# Shaping a nanobody against a YCII-related domain-containing protein

Target, a YCII-related domain-containing protein: MQYMLIFRETDTEFGLRDDPAKAPAYWASWMAYVGALNQAGIVVSGAGLQPPHTATMVRMRDGRRQVQDGPHPDTKEQLGGYFVIDVPDLDAALDWAARSPASAYGSTEVRPVLPPPTQPAG

Starting nanobody, numbered sequentially along its chain: QWQLVESGGGLVQAGGSLRLSCTASGFTVSDFWMGWYRQTAGNEREWVAFIFLNGGTEYADSVKGRFTISRDNAKNTVYLQMNSLKPEDTAVYYCAALDPRRFARFHWGQGTPVTVSS

Predicted structure:
């Protein structure tokens, strides 16, 4: 069964990524976790994302494109990356989520992936 | 085609030293985060050491003070100097490259076996 692991971090953790003194420890924790996931052979897809200040939001309102730089303004925990994993059940997905560095200081959301559609829409 | 080739493994007495090498082809080691993992039969691969773009390093607690990771950009090679070896360091050692912008991407070497006799 496929689940998305959605890693959310705070401004403190995003700040560590580029701090020359603290970035090695930050990324080492992720490298250990990502190595374990890859060794287990369960990764379907995944990416780390650039910090939220690099984001651009686009909305369509009244047929007009609205563009806004920066992250969604209403949350302290911002998207930092994701994996889609293939594991036997939700309990297995939650076990992997608990091991993530994001769970220690932010959160890891676990969301079941929609099954493939049986017919095209329309 | 991207490749990582480990060498330098072998049999060594407890208390001894070995130096592992990992040579990359198809990419430049200084553009990637490089690391070493090890694996014993029936277990997950264990992270051992990591070197970042700026040369900063981190180690697993079980090897701190005994192992040193380093990088030679001219040879496109990463090393693991293993000192004060213990029987529990016996494993197959794997080199890995992580894309710092897409940290979910790993490139694994084939592994080099290390046996530490008591």
């Amino acid at each position: 069964m496929q689940y998305m692991l959605i890693f959310r971090e705070t401004d403190t953790e995003f700040g560590l990524r580029d701090d020359p003194a603290k970035a090695p420890a930050y990324w080492a924790s992720w490298m250990a976790y990502v190595g374990a996931l890859n060794q287990a052979g369960i990764v379907v897809s995944g990416a780390g994302l650039q910090p939220p200040h690099t984001a651009t939001m686009v909305r369509m309102r009244d047929g007009r494109r609205q563009v806004q730089d920066g992250p969604h303004p209403d949350t302290k925990e911002q998207l930092g990356g994701y994996f889609v994993i293939d594991v036997p059940d939700l309990d297995a997905a939650l076990d992997w989520a608990a091991r993530s560095p994001a769970s220690a200081y932010g959160s890891t959301e676990v969301r079941p992936v929609l099954p493939p559609p049986t017919q095209p829409a329309g | 085609q991207w490749q990582l080739v480990e060498s330098g493994g072998g049999l060594v007495q407890a208390g001894g030293s070995l130096r592992l090498s990992c040579t990359a082809s198809g990419f430049t080691v200084s553009d990637f985060w490089m690391g070493w993992y090890r694996q014993t039969a029936g277990n997950e691969r264990e992270w051992v050491a990591f070197i970042f773009l700026n040369g900063g390093t981190e180690y697993a607690d079980s090897v701190k003070g005994r192992f040193t990771i380093s990088r030679d950009n001219a040879k496109n090679t990463v090393y693991l100097q293993m000192n004060s070896l213990k029987p529990e360091d016996t494993a197959v050692y794997y080199c890995a490259a992580l894309d710092p912008r897409r940290f979910a991407r790993f490139h694994w070497g084939q592994g080099t076996p290390v046996t530490v006799s008591s």

All structures and binding effects described here come from computation rather than measurement.

## CDR2 and CDR3 along the target helix

The predicted binding call for the nanobody mutation E58V is no change. In CDR2, E58 rests against target P24, A25 and A28, and valine keeps P24 and A28, which suggests that the charge contributes little. The starting sequence remains the template, the best design so far, on which each new one is built.

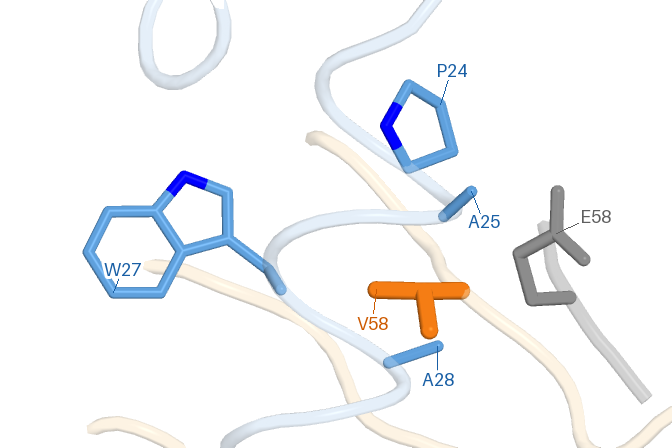
E58V beside target P24, A25, W27 and A28, with the old side chain gray, the new one orange and target residues blue. Dashes in these pictures mark polar contacts in a single prediction; only those that persist from model to model count as bonds in the text.

Should the binder carry F52Y and F106R, its affinity is expected to fall. In the template, F52 of CDR2 covers target P24, W27 and A28, while F106 of CDR3 covers target V34, G35 and N38. The variant cannot be placed reliably. Both mutations bring polarity to largely nonpolar patches, and either could be responsible.

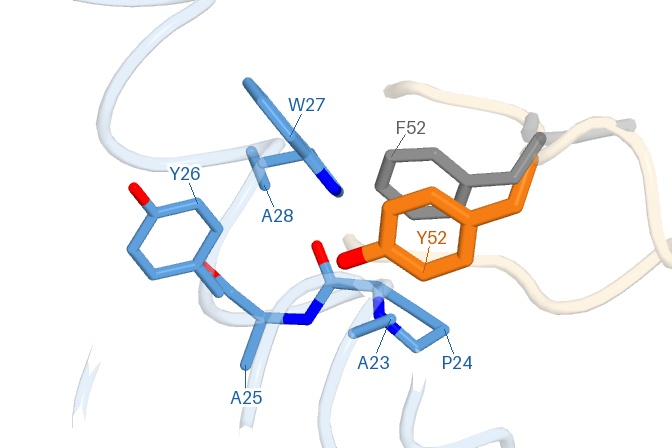
F52Y laid onto the earlier design's pose, near target P24, W27 and A28.

Modelled affinity after T57S stands about level with the template's. Threonine and serine alike only graze target P24, so the lost methyl group in CDR2 seems dispensable.

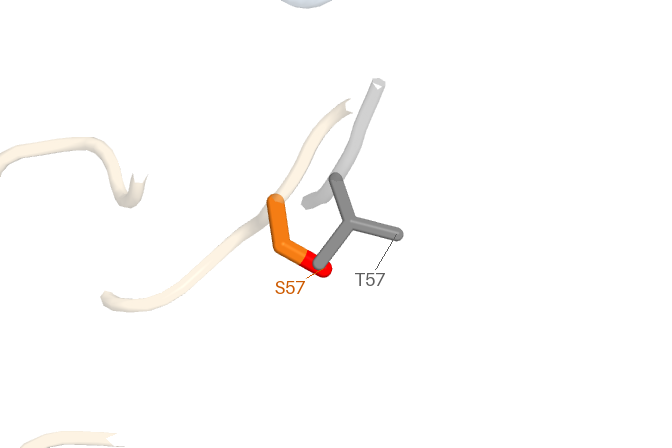
T57S, with no target residue near enough to be drawn.

If we introduce F106N, the prediction is looser binding. The ring that lies on target V34, G35 and N38 gives way to a small polar amide, and no dependable pose emerges. Asparagine probably offers this helix too little nonpolar surface.

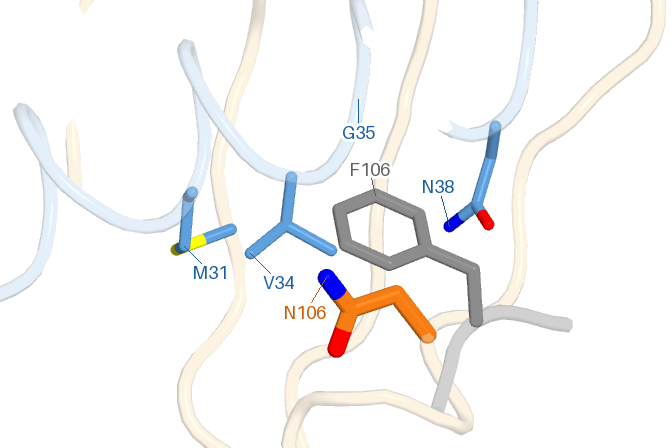
F106N beside target M31, V34, G35 and N38.

The computed call for L98D is a loss. L98 in CDR3 meets target M31, whereas the aspartate variant has no convincing pose. A carboxylate pressed against methionine would likely shed water without gaining a polar partner.

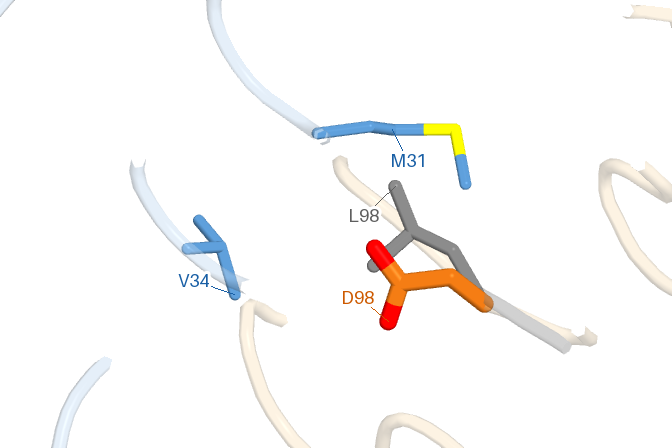
L98D beside target M31 and V34.

Should the binder carry F106E, its predicted affinity drops. Glutamate replaces the ring on target V34, G35 and N38, and its own contacts are uncertain. As with asparagine, a polar group appears ill suited to this patch.

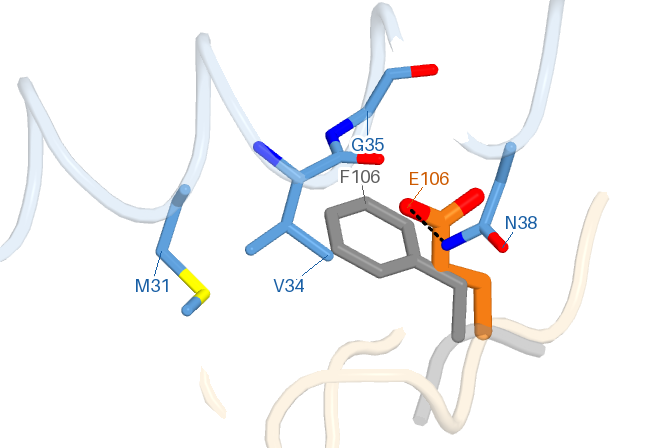
F106E with target M31, V34, G35 and N38.

Expected affinity after F106W is roughly level with the template's. Tryptophan keeps the phenylalanine's contacts and also reaches target M31. The site seems to accept another hydrophobic side chain without rewarding extra bulk.

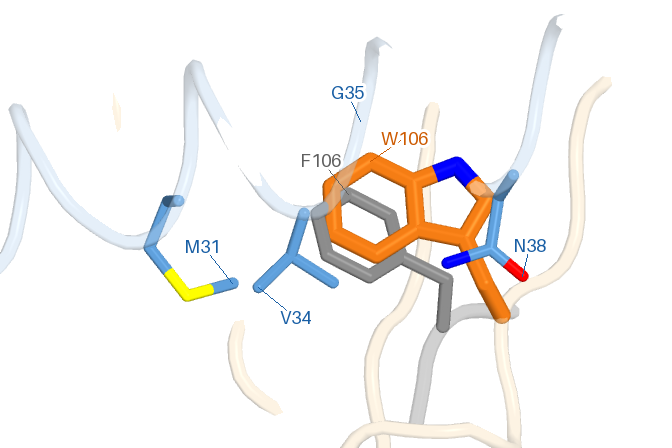
F106W near target M31, V34, G35 and N38.

If we introduce G56Y, modelled binding holds steady. G56 in CDR2 has no lasting contact, while tyrosine reaches target P24. Binder F52 lets go of that same proline, so one contact may simply replace another. The template is still the starting sequence.

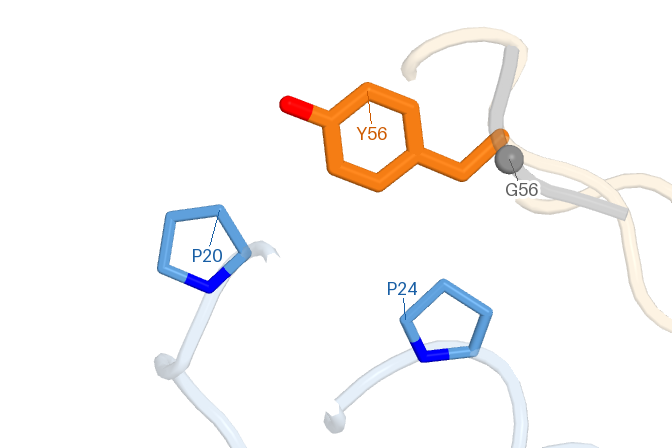
G56Y beside target P20 and P24.

## CDR3 and CDR1 at the helix and neighbouring strands

The predicted call for R105I is a large gain, and this design becomes the template. Neither side chain holds a steady target contact at this CDR3 position, although binder F50 newly meets target A32. The contacts do not explain so large an effect; removing the charge may help the loop settle.

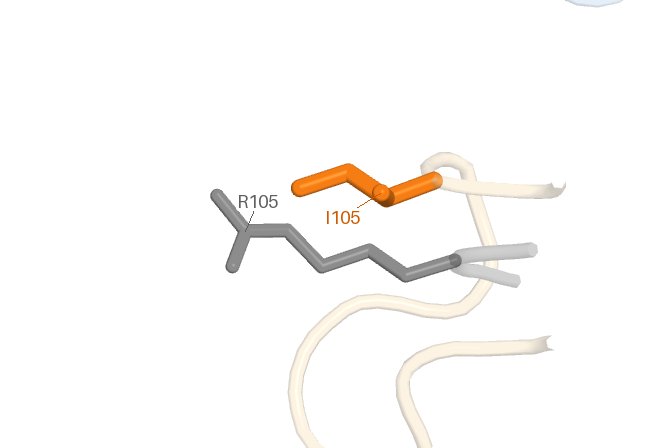
R105I, with no target residue close enough to show.

Should the binder carry W33Y, its affinity is expected to fall sharply. W33 in CDR1 lies against target W27 and M31, and the tyrosine variant finds no reliable pose. Aromatic character alone appears insufficient, perhaps because spanning both residues takes the broader indole.

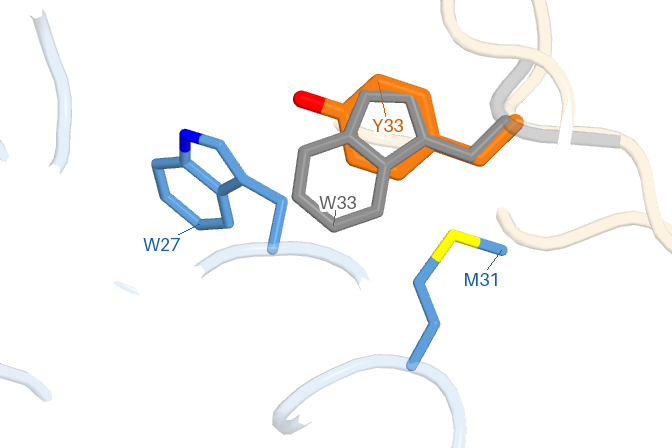
W33Y beside target W27 and M31.

Computed affinity after L53D and F106M stands above the template's, and both are carried forward. Position 53 in CDR2 has no steady contact before or after. M106 trades target V34 for M31, keeps G35 and N38, and forms a backbone hydrogen bond to N38. Binder A104 gains its own backbone bond to N38 and exchanges target S45 for F83, while binder F103 reaches target W30. A flexible hydrophobe may seat CDR3 better, but neither mutation is tested alone.

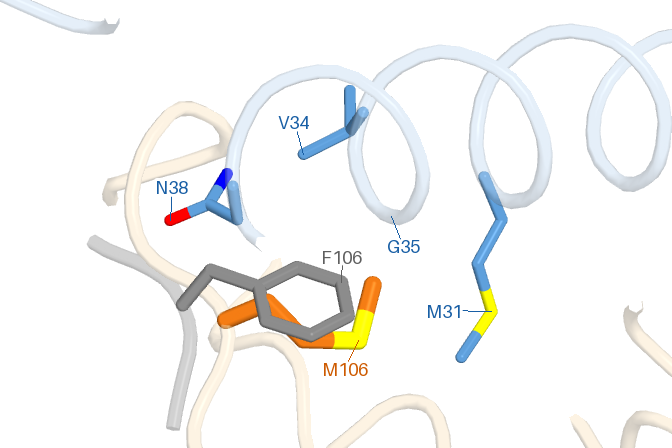
F106M beside target M31, V34, G35 and N38.

If we introduce A104S, the prediction is much looser binding. Alanine nestles against target G46 and F83, with its backbone bonded to target N38, whereas serine merely brushes target V34. Binder M106 also loses its bond to N38, and a new one from binder W108 evidently does not compensate. The hydroxyl probably disturbs a snug nonpolar fit.

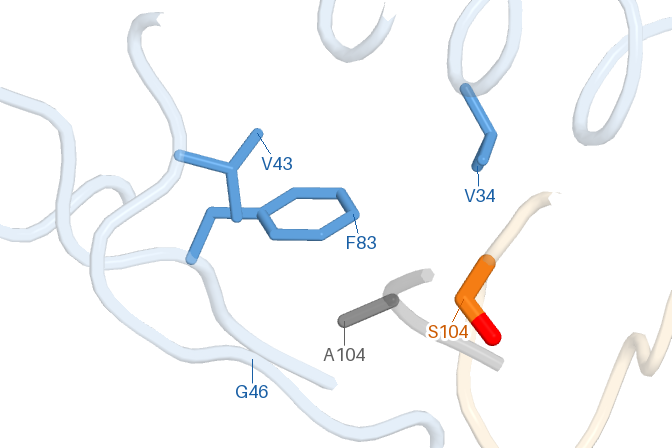
A104S among target V34, V43, G46 and F83.

The modelled call for G35D, in the binder's CDR1, is a heavy loss. This glycine lightly touches target M31, and the aspartate variant cannot be placed with confidence. Added bulk, buried charge or both may be at fault.

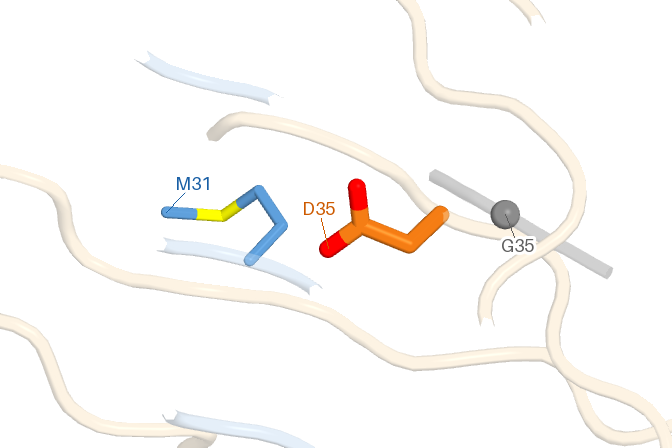
Binder G35D beside target M31.

## The surface around target W27

Should the binder carry F50M and I105N, its predicted affinity falls steeply. In CDR2, M50 keeps target A28 and M31 but loses A32, while position 105 only skims target N38 with either side chain. Binder W33, F52 and F103 also lose some packing, though W47 gains target A28. The interface seems to loosen broadly, and neither mutation can be singled out.

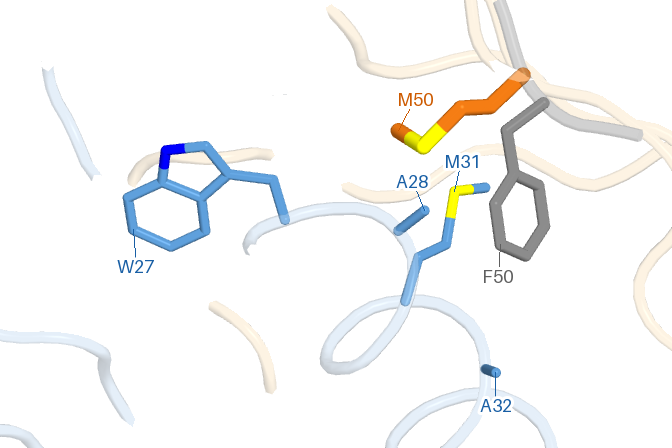
F50M beside target W27, A28, M31 and A32.

Expected affinity after F103E stands below the template's. The CDR3 phenylalanine lies among target W27, W30 and V34, while glutamate hardly reaches target G46. A charged side chain is presumably a poor substitute in such aromatic, nonpolar surroundings.

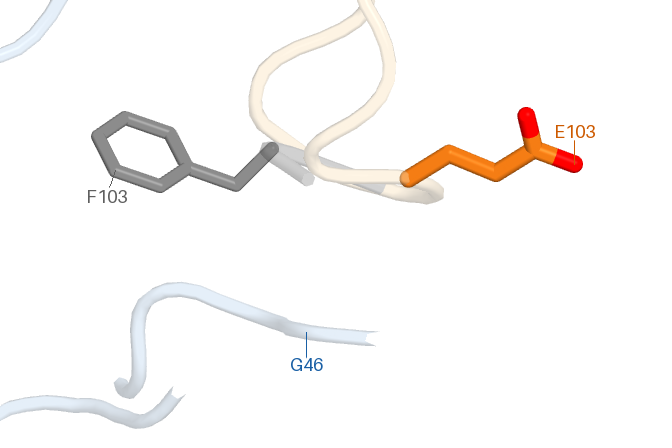
F103E near target G46, with the old binder laid onto the new pose.

If we introduce F52M, the prediction is tighter binding, and the mutation joins the template. F52 touches target P24, W27 and A28, whereas methionine keeps only P24. The pose shifts: binder F50 gains target P24 and W27, and binder W47 gains target A28. Some contacts with target M31, A32 and Q39 are given up. The slimmer side chain may let its aromatic neighbours fit better.

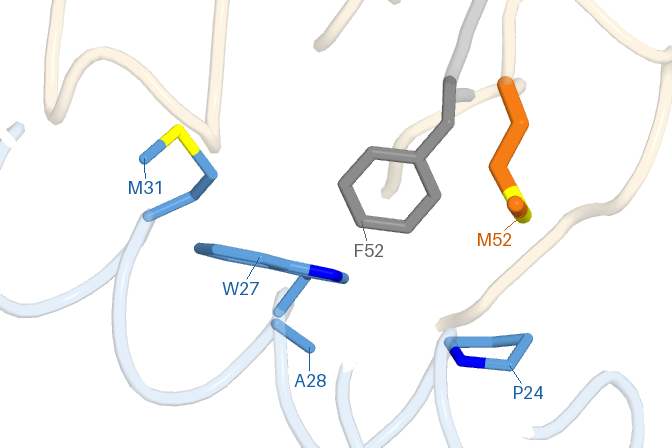
F52M beside target P24, W27, A28 and M31.

The computed call for L98M with R101H, both in CDR3, is a loss. Methionine retains leucine's contact with target M31. Histidine stays on target W27 and forms a backbone-to-backbone hydrogen bond with target G48, but lacks arginine's salt bridge to target D18. That missing charge pair is a plausible cause, although L98M may contribute.

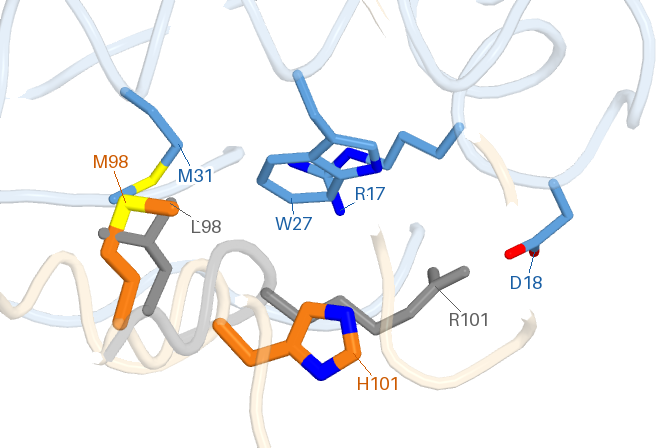
R101H and L98M with target R17, D18, W27 and M31.

Should the binder carry R101E, its affinity is expected to fall. Glutamate keeps neither the salt bridge to target D18 nor the contact with target W27. The pose shifts, with binder P100 leaving target W27 and M31, and binder F103 leaving target F7. Repulsion from D18 would fit a preference for positive charge here.

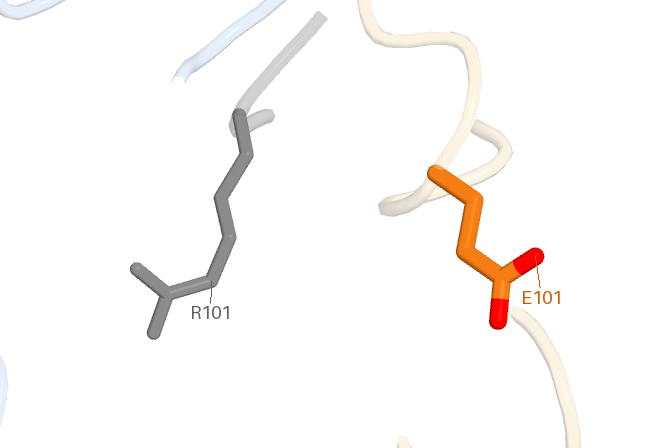
R101E with the old binder laid onto the new pose and no target residue near enough to be drawn.

## The interface as a whole

The best design carries F52M, L53D, R105I and F106M. It has a confidently modelled interface and is predicted to bind far better than the starting nanobody.

Its sequence: QWQLVESGGGLVQAGGSLRLSCTASGFTVSDFWMGWYRQTAGNEREWVAFIMDNGGTEYADSVKGRFTISRDNAKNTVYLQMNSLKPEDTAVYYCAALDPRRFAIMHWGQGTPVTVSS

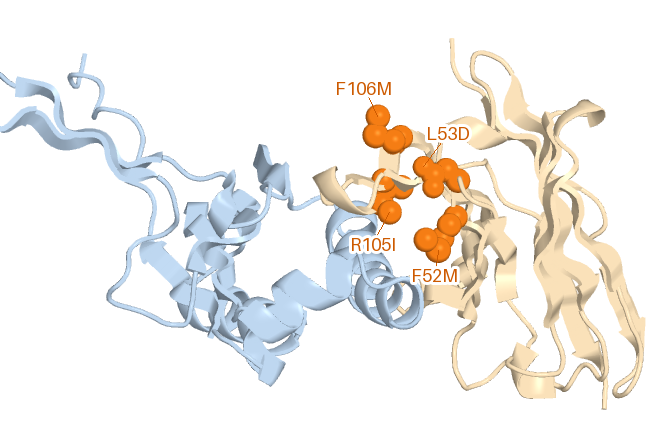
The final complex, with the target pale blue, the binder pale orange and side chains that differ from the start as orange spheres.

The predictions favor a largely nonpolar cover for the target helix from P24 to Q39. Binder W33, W47, F50, L98 and P100 supply much of it, and F103 reaches past target W27 and W30 to strand residues including F7 and F83. Polar contacts complete the fit: binder R101 and E44 pair with target D18 and R99, respectively, while binder Y37, R102 and W108 form hydrogen bonds with target M31, G48 and N38.

On the binder, the favored choices are tryptophan at 33, phenylalanine at 103, arginine at 101 and flexible methionine at 52. Isoleucine is preferred to arginine at 105, where it ultimately rests on target V34, G35 and N38. Position 106 does best with a hydrophobe, and 35 and 104 with the small glycine and alanine. Positions 56 to 58 tolerate the mutations tried without benefit. The predictions argue against acidic side chains at 35, 98, 101, 103 and 106, and against even the neutral polar groups tried at 104 and 106.